The starting design was an antibody Fv modelled against an ACT domain-containing protein from Xanthobacteraceae. Its heavy chain (HC) lay along a target strand and the proline-rich loop that follows, while its light chain (LC) rested mainly on a neighbouring helix.

Target: MAYRLRLEVHGVEAAIRALDLLHRLDVAMLELETARRDDGFLVHLSYEATGQDAARHIAVRIGQIVGVKTVELVPFPPRDDALPPAAAPTAALSARC

Starting design: VH: QVQLVESGGGVVQPGRSLRLSCAASGFTVRRYSMHWVRQAPGKGLEWVALIWYDRNYKYYADSVKGRFTISRDNSKNTVYLQVNTLRAEDTALYYCARLRTMVYPRNETNRHYWGQGTLVTVSS VL: QSVLTQPPSVSAAPGQMVTISCSGSSSNNDDYDFSWYQHLPGTAPKLLIYDNISRFSGIPDRFSGSKSGTSVTLGITGLQTGDEADYYCGTFDLDDSSWVFGGGTKLTVL

Modelled complex:
């Protein structure tokens, strides 16, 4: 199943450490989106795990990385057949902040 | 200090509607996921709805899906629950709550806060 | 949809100890974050324990949380008559995007 993380990191090196951990754990990454903030970076990423227990374990491990302020497991978007064109505009708005 | 104050409950006939309000102070609702939880007479706590702070995703219990709508007004720091097509089994004390998200390492968002509730009685 | 199982009731005399269990149908994972609430009818539920074991500010030391396997436990020592209440465990289910509560446990202090 796919799971999503919202990371707040102090600098790009912490984001790299998070990605390296996923790679070392042989976790398939699906999507990565970053946005600069005044006090670091906001990172959204998605990955595969066998279930929410495994997904939580990965999030806890990332939260222990030096330079990671927070990591949050975010829920799946609500079931909706309407295609959400807002995904691309939301990413652009995040970049403009 | 965090405070949540619910209002808008009352006695209504089946099939009618109410709008419940939850005024928050001591934090900004825009930054936190907010929940409605209810307790029917003689029953336990039942989760009803969630509005996720990021991208305003909305989630509902199967028992209320299609009839209830959660929303928020960030300028008024207030969360709403529109309760439509009310049934006798919707009679309950409705709580607004800020409940833990899955955030790590744990921080102040791990703190849970509840209002005192607003009573909805559905009676013919 | 997850189910959290609690005993319907527990009782003990003043000064004694009780434990209240909460178990889910989920797999054994120490990373689940459970909360415990004290609920007196007509009042707001009161947070006692969060993150399985962490005591909320202002909660006396006689309230404790623990986790073993798929089960979490609320311990109450030095029981007082004011501890008579309903007690609920709760957690977030990520797959269903919902909060889940146990059925509640009525504590009677004899």
């Amino acid at each position: 199943m796919a799971y999503r993380l919202r990371l707040e990191v102090h600098g790009v090196e912490a984001a790299i450490r998070a990605l390296d951990l996923l790679h070392r754990l042989d976790v398939a990454m699906l999507e990565l989106e970053t946005a600069r903030r005044d006090d670091g970076f906001l990172v959204h990423l998605s990955y595969e795990a066998t279930g929410q227990d495994a997904a939580r374990h990965i999030a806890v491990r990332i939260g222990q990385i030096v330079g990671v302020k927070t990591v949050e497991l975010v829920p799946f978007p609500p079931r909706d057949d309407a295609l959400p064109p807002a995904a691309a505009p939301t990413a652009a708005l995040s970049a403009r902040c | 200090q965090v405070q949540l104050v619910e209002s808008g409950g009352g006695v209504v006939q089946p099939g009618r509607s109410l709008r419940l309000s939850c005024a928050a102070s001591g934090f900004t609702v825009r930054r936190y996921s907010m929940h409605w939880v209810r307790q029917a007479p003689g029953k336990g706590l039942e989760w009803v709805a969630l509005i996720w702070y990021d991208r305003n995703y909305k989630y509902y219990a199967d028992s209320v899906k299609g009839r209830f709508t959660i929303s928020r007004d960030n300028s008024k720091n207030t969360v709403y629950l529109q309760v439509n097509t009310l049934r006798a089994e919707d009679t309950a004390l409705y709580y607004c709550a800020r409940l833990r998200t899955m955030v790590y390492p744990r921080n102040e968002t791990n703190r849970h806060y509840w209002g005192q509730g607003t009573l909805v009685t559905v009676s013919s | 949809q997850s189910v959290l199982t609690q005993p319907p009731s527990v009782s003990a005399a003043p000064g004694q100890m009780v434990t209240i269990s909460c178990s889910g149908s989920s797999s054994n994972n120490d990373d689940y974050d459970f909360s415990w609430y004290q609920h007196l009818p007509g009042t707001a539920p009161k947070l006692l324990i969060y993150d399985n074991i962490s005591r909320f500010s202002g909660i006396p030391d006689r309230f404790s949380g623990s986790k073993s396997g798929t089960s979490v436990t609320l311990g109450i020592t030095g029981l007082q008559t004011g501890d008579e209440a309903d007690y609920y465990c709760g957690t977030f289910d990520l797959d269903d995007s919902s909060w889940v509560f146990g059925g509640g446990t009525k504590l009677t202090v004899l």

Every structure and binding outcome here was computed, not measured. Numbering runs sequentially along each chain rather than by an antibody scheme, and residues without an HC or LC label belong to the target.

HC CDR-H3 paired its backbone with V71 and L73, while CDR-H2 covered E72 and the loop from V74 to P78. LC CDR-L1 and CDR-L3 gathered around Q52, D53, R56 and H57 on the helix. Each trial altered the incumbent, the best design so far.

Trial 1, LC F92V, was a predicted loss. The backbone hydrogen bond from this CDR-L3 position to R56 survived, but the pose shifted and HC Y53 let go of E72. The ring may have helped support the arrangement of the loops.

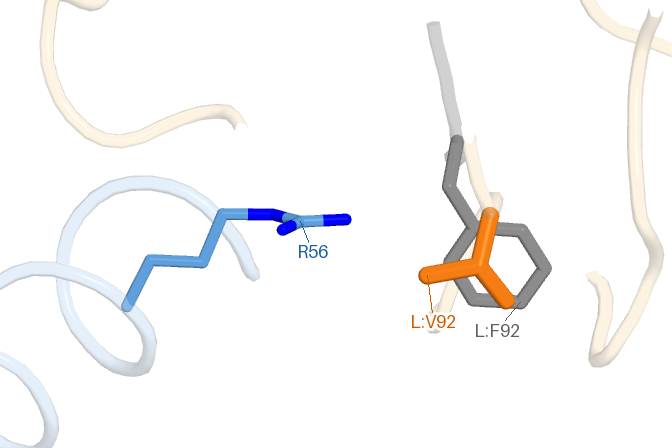
LC F92V near R56, with the old side chain gray, the new one orange and target residues blue. These views use one predicted model apiece and draw its polar contacts as dashes; the description keeps to bonds found in a majority of the models.

Trial 2, LC S27K, made no real difference in silico. Lysine might have paired with D53, but like the serine it only grazed that residue from CDR-L1.

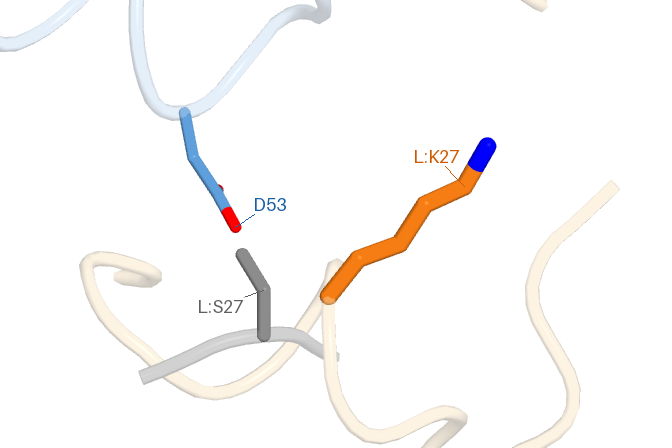
LC S27K beside D53.

In trial 3, HC Y57V ranked about level with the incumbent. The CDR-H2 tyrosine had lain against P77 and P78, and valine settled against F76 and P77. A smaller nonpolar group apparently served this loop equally well.

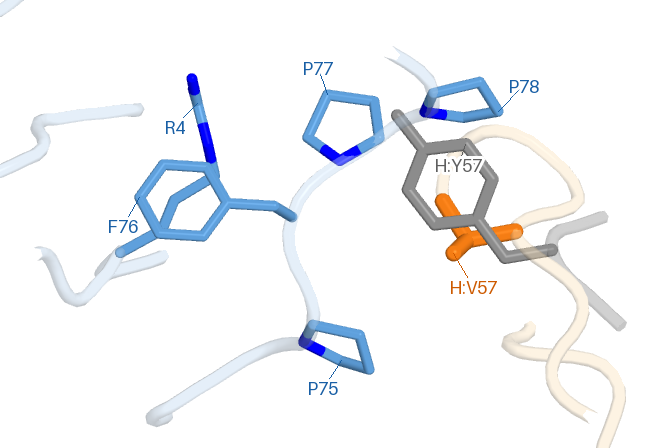
HC Y57V with R4 and the loop from P75 to P78.

Trial 4, HC Y53W, outperformed the incumbent in silico and replaced it. Tryptophan kept the tyrosine's packing and hydrogen bond at E72 and also reached R6 on an adjacent strand. A broad indole suits the flat end of an arginine, which may explain why the design advanced despite losing the salt bridge between HC R55 and E33.

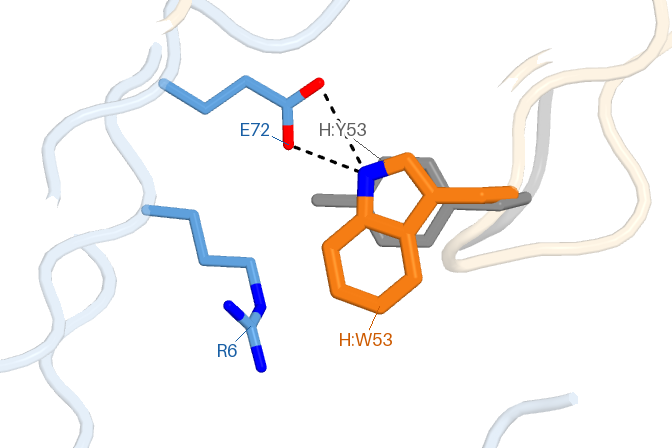
HC Y53W with R6 and E72.

Trial 5, HC Y59I, left the ranking essentially unchanged. This CDR-H2 tyrosine had covered P75, F76 and P78 and hydrogen-bonded to the F76 backbone. Isoleucine cannot make that bond, but in a shifted pose it packed against P78 and D80, perhaps compensating.

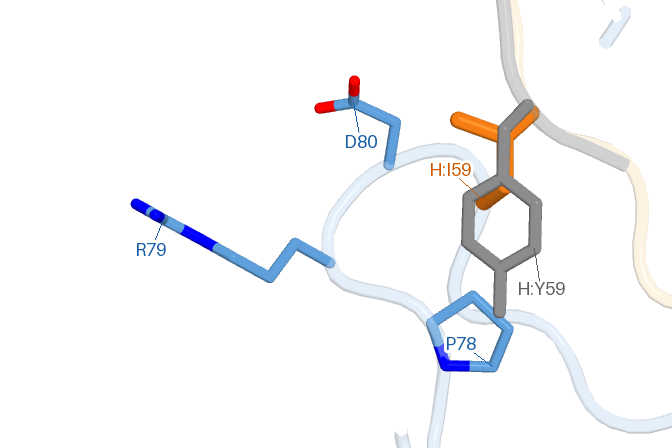
HC Y59I with P78, R79 and D80, the old binder overlaid on the new pose.

The calculation disfavored trial 6, HC P105G. Proline had rested on G63, whereas glycine only brushed G63 and K69, and the pose moved. Exchanging the most constrained residue for the most flexible plausibly loosened CDR-H3.

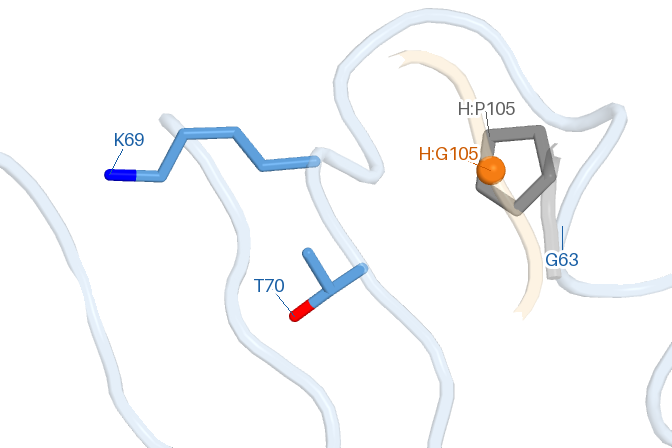
HC P105G near G63, K69 and T70.

Trial 7, HC Y57F, came out roughly even. Phenylalanine held no lasting contact with the target, while the pose shifted and LC Y32 gained a hydrogen bond to Q52. The tyrosine's packing on P77 and P78 again looked dispensable.

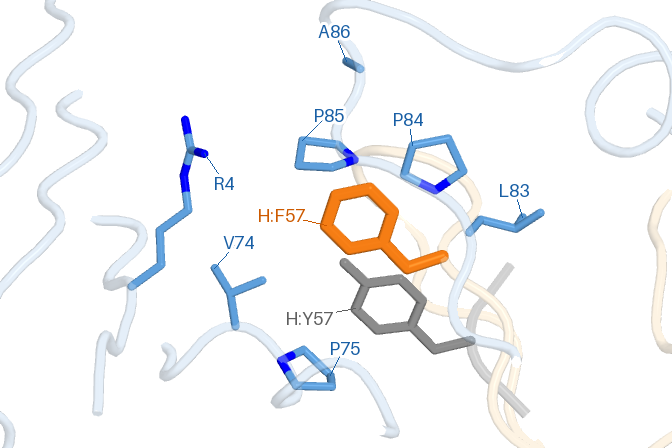
HC Y57F with R4, V74, P75 and the stretch from L83 to A86.

Trial 8, HC Y57S, ranked worse. Serine still touched P77, but the binder shifted, HC Y59 lost its hold on P75 and the F76 backbone, and HC D54 lost a salt bridge to R6. Since valine and phenylalanine were tolerated, some nonpolar bulk here may matter more than any particular contact.

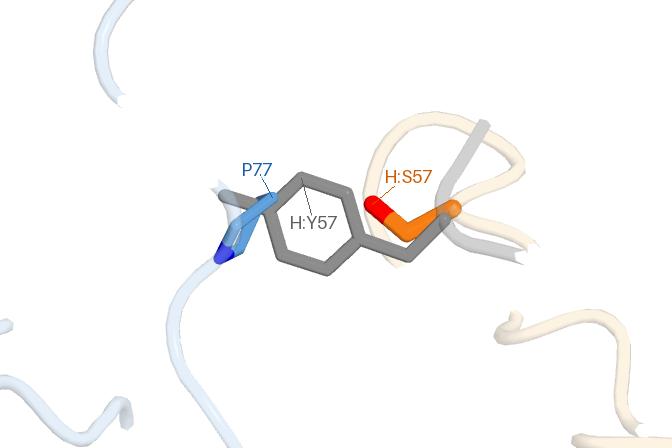
HC Y57S beside P77, the old binder overlaid on the new pose.

Trial 9, HC Y104N, was expected to hurt. The tyrosine had packed on A59 and V60 of the helix while pairing its backbone with V71. Asparagine kept none of this, and HC T101 lost its hydrogen bond to E72. A short polar side chain seems a poor match for that nonpolar patch.

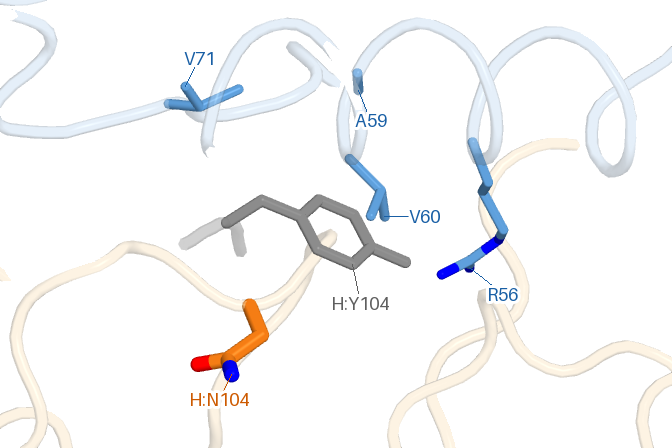
HC Y104N with R56, A59, V60 and V71.

With HC Y59E, trial 10 underperformed in silico. Glutamate gave up the tyrosine's contacts along the loop and, unlike isoleucine, found no substitutes as the pose shifted. Proline and phenylalanine rings offer little to a charged group.

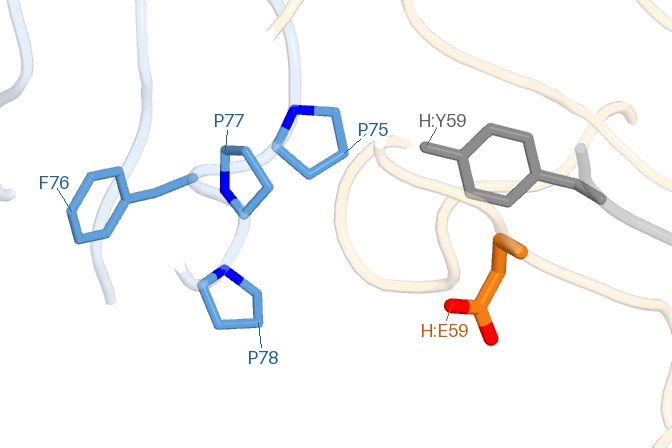
HC Y59E and the loop from P75 to P78.

Trial 11, LC N29I, brought a predicted gain and became the incumbent. Neither residue made a sustained target contact, so the interface offers no direct explanation. An effect on the shape of CDR-L1 is possible.

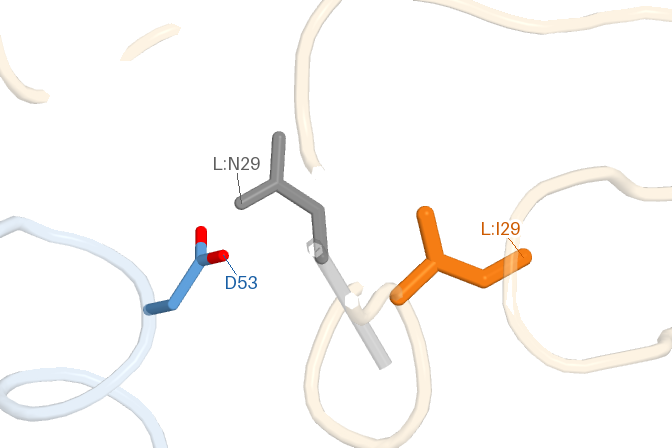
LC N29I with D53.

Trial 12, HC R55D + HC N56D + LC D33L, was favored by the calculation, and all three replacements were carried forward. HC R55 had sat near the like-charged R4, and aspartate removed that pairing. None of the new side chains held a target contact, but HC R100 gained a salt bridge to E72, and LC D95 gained packing on Y3 and a hydrogen bond to Q52. A more acidic CDR-H2 may suit the target's nearby arginines, though no single replacement can be credited.

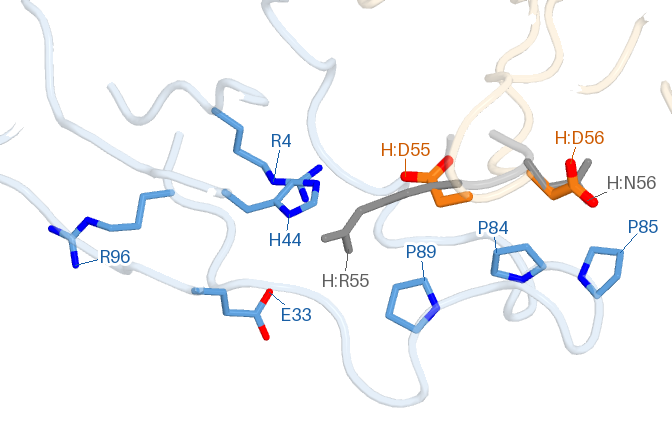
HC R55D + HC N56D, with target residues including R4, E33 and H44.

Trial 13, HC P105Y, produced a large predicted loss. The proline, by now resting on T70, gave way to a ring that merely skimmed K69 and V71. HC V103 left A59 and V60, and the HC R100 salt bridge disappeared. With both glycine and tyrosine faring poorly, proline's hold on the loop's shape seemed more important than size.

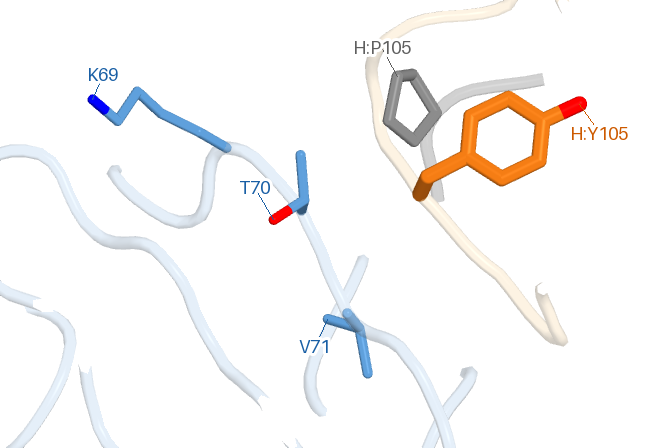
HC P105Y with K69, T70 and V71.

Trial 14, HC Y104Q + LC N28K + LC L94M, ranked far worse. Glutamine traded the tyrosine's packing on G63, K69 and V71, and its backbone pairing with V71, for contact with E72. Lysine lost the asparagine's faint touch on D53, while methionine preserved the leucine's contacts with Y3, Q52 and L73. The pose also shifted. Trial 9 makes the missing tyrosine a likely contributor, but the three effects cannot be separated.

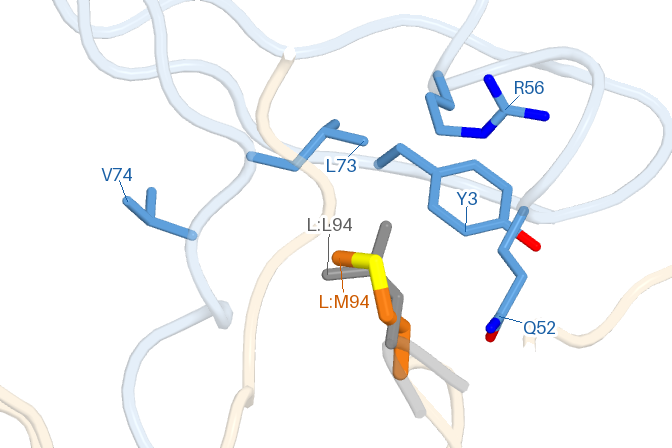
LC L94M with Y3, Q52, R56, L73 and V74.

In trial 15, HC Y59T was disfavored by the calculation. Like glutamate, threonine failed to engage the loop, and HC Y57 moved from P78 to P75. Only the larger, nonpolar isoleucine had stood in for this tyrosine, suggesting a need for hydrophobic reach.

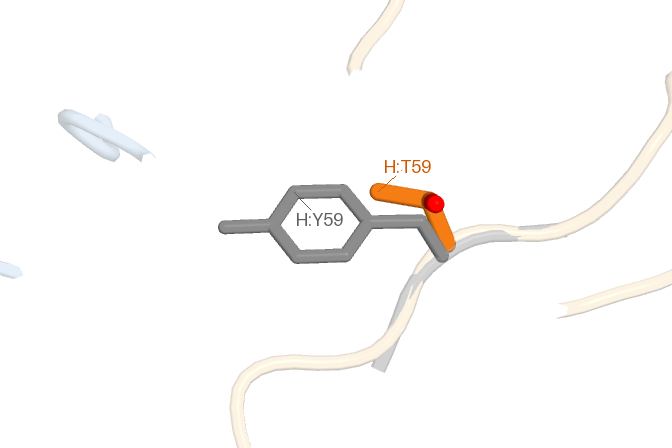
HC Y59T, the old binder overlaid on the new pose, with no target residue close enough to draw.

Trial 16, LC D95Y, underperformed badly in silico. The CDR-L3 aspartate had hydrogen-bonded to Y3 and Q52. Tyrosine packed on M1 and Y3 but made neither bond, and the shifted pose lost contacts as far away as CDR-H3. A compact hydrogen-bond acceptor appeared to fit better than a large ring.

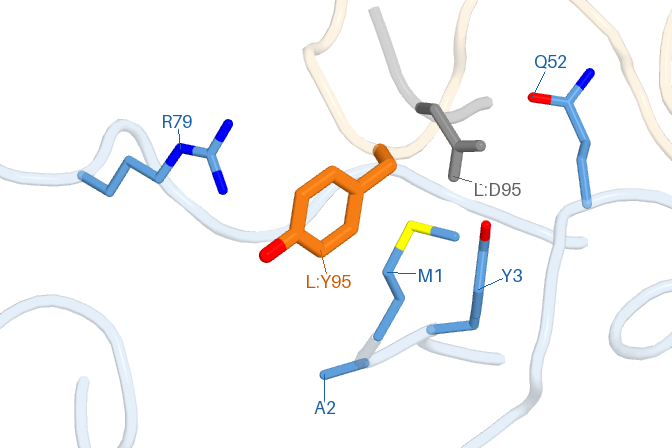
LC D95Y with M1, A2, Y3, Q52 and R79.

Trial 17, HC D56H, was expected to hurt considerably. Neither side chain had a persistent target contact, yet the pose moved, HC D54 parted from R6 and HC Y59 from F76. The cause was probably indirect, perhaps a change in the charge or conformation of CDR-H2.

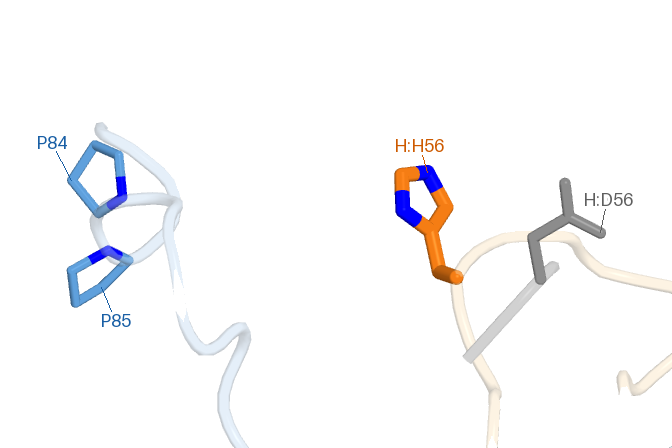
HC D56H with P84 and P85.

Trial 18, HC D54Y, was a steep predicted loss. Tyrosine packed on R6, L42 and H44 and hydrogen-bonded to R37, but it sacrificed the aspartate's salt bridge to R6. The links from HC R100 to E72 and from LC D95 to Q52 also weakened, with the salt bridge and the hydrogen bond both gone. Wider contact apparently could not make up for these polar pairings.

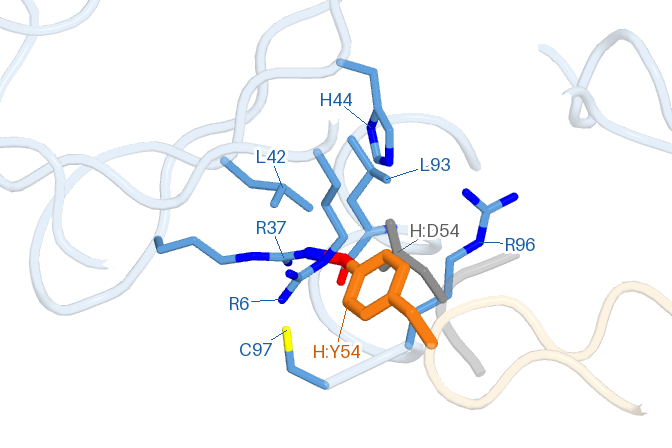
HC D54Y with target residues including R6, R37, L42 and H44.

The best design overall was the incumbent from trial 12, carrying HC Y53W + HC R55D + HC N56D + LC N29I + LC D33L. It ranked far better than the start, with a confidently predicted interface.

Final design: VH: QVQLVESGGGVVQPGRSLRLSCAASGFTVRRYSMHWVRQAPGKGLEWVALIWWDDDYKYYADSVKGRFTISRDNSKNTVYLQVNTLRAEDTALYYCARLRTMVYPRNETNRHYWGQGTLVTVSS VL: QSVLTQPPSVSAAPGQMVTISCSGSSSNIDDYLFSWYQHLPGTAPKLLIYDNISRFSGIPDRFSGSKSGTSVTLGITGLQTGDEADYYCGTFDLDDSSWVFGGGTKLTVL

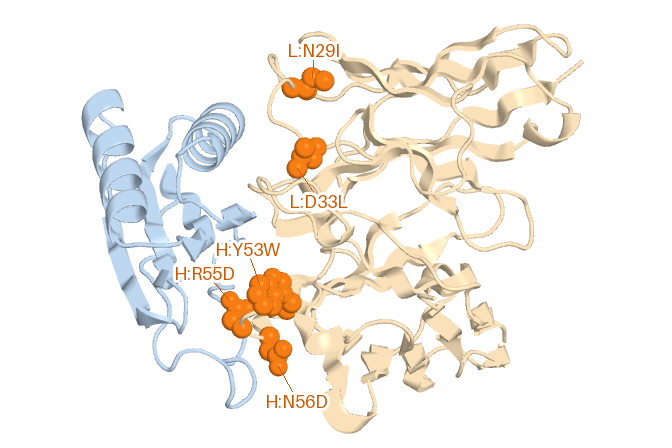
The final complex, target pale blue and binder pale orange, with side chains that differ from the start as orange spheres.

Against this target, the predictions favor meeting R6 and E72 with tryptophan at HC 53 and aspartate at HC 54, alongside the salt bridge from HC R100 to E72. They favor a CDR-H3 that pairs its backbone with V71 and packs between strand and helix, with tyrosine at HC 104 and proline at HC 105. The proline-rich loop appears to want nonpolar bulk: tyrosine or isoleucine at HC 59, and tyrosine, phenylalanine or valine at HC 57. On the light chain, they favor phenylalanine at LC 92 and aspartate at LC 95, the latter bonding to Y3 and Q52.

Away from direct contact, the calculations prefer isoleucine at LC 29 and, as a set, aspartates at HC 55 and HC 56 with leucine at LC 33. They argue against small polar or charged residues facing the proline-rich loop, against histidine at HC 56, and against trading a well-paired aspartate for a bulky ring, even one that touches more of the target.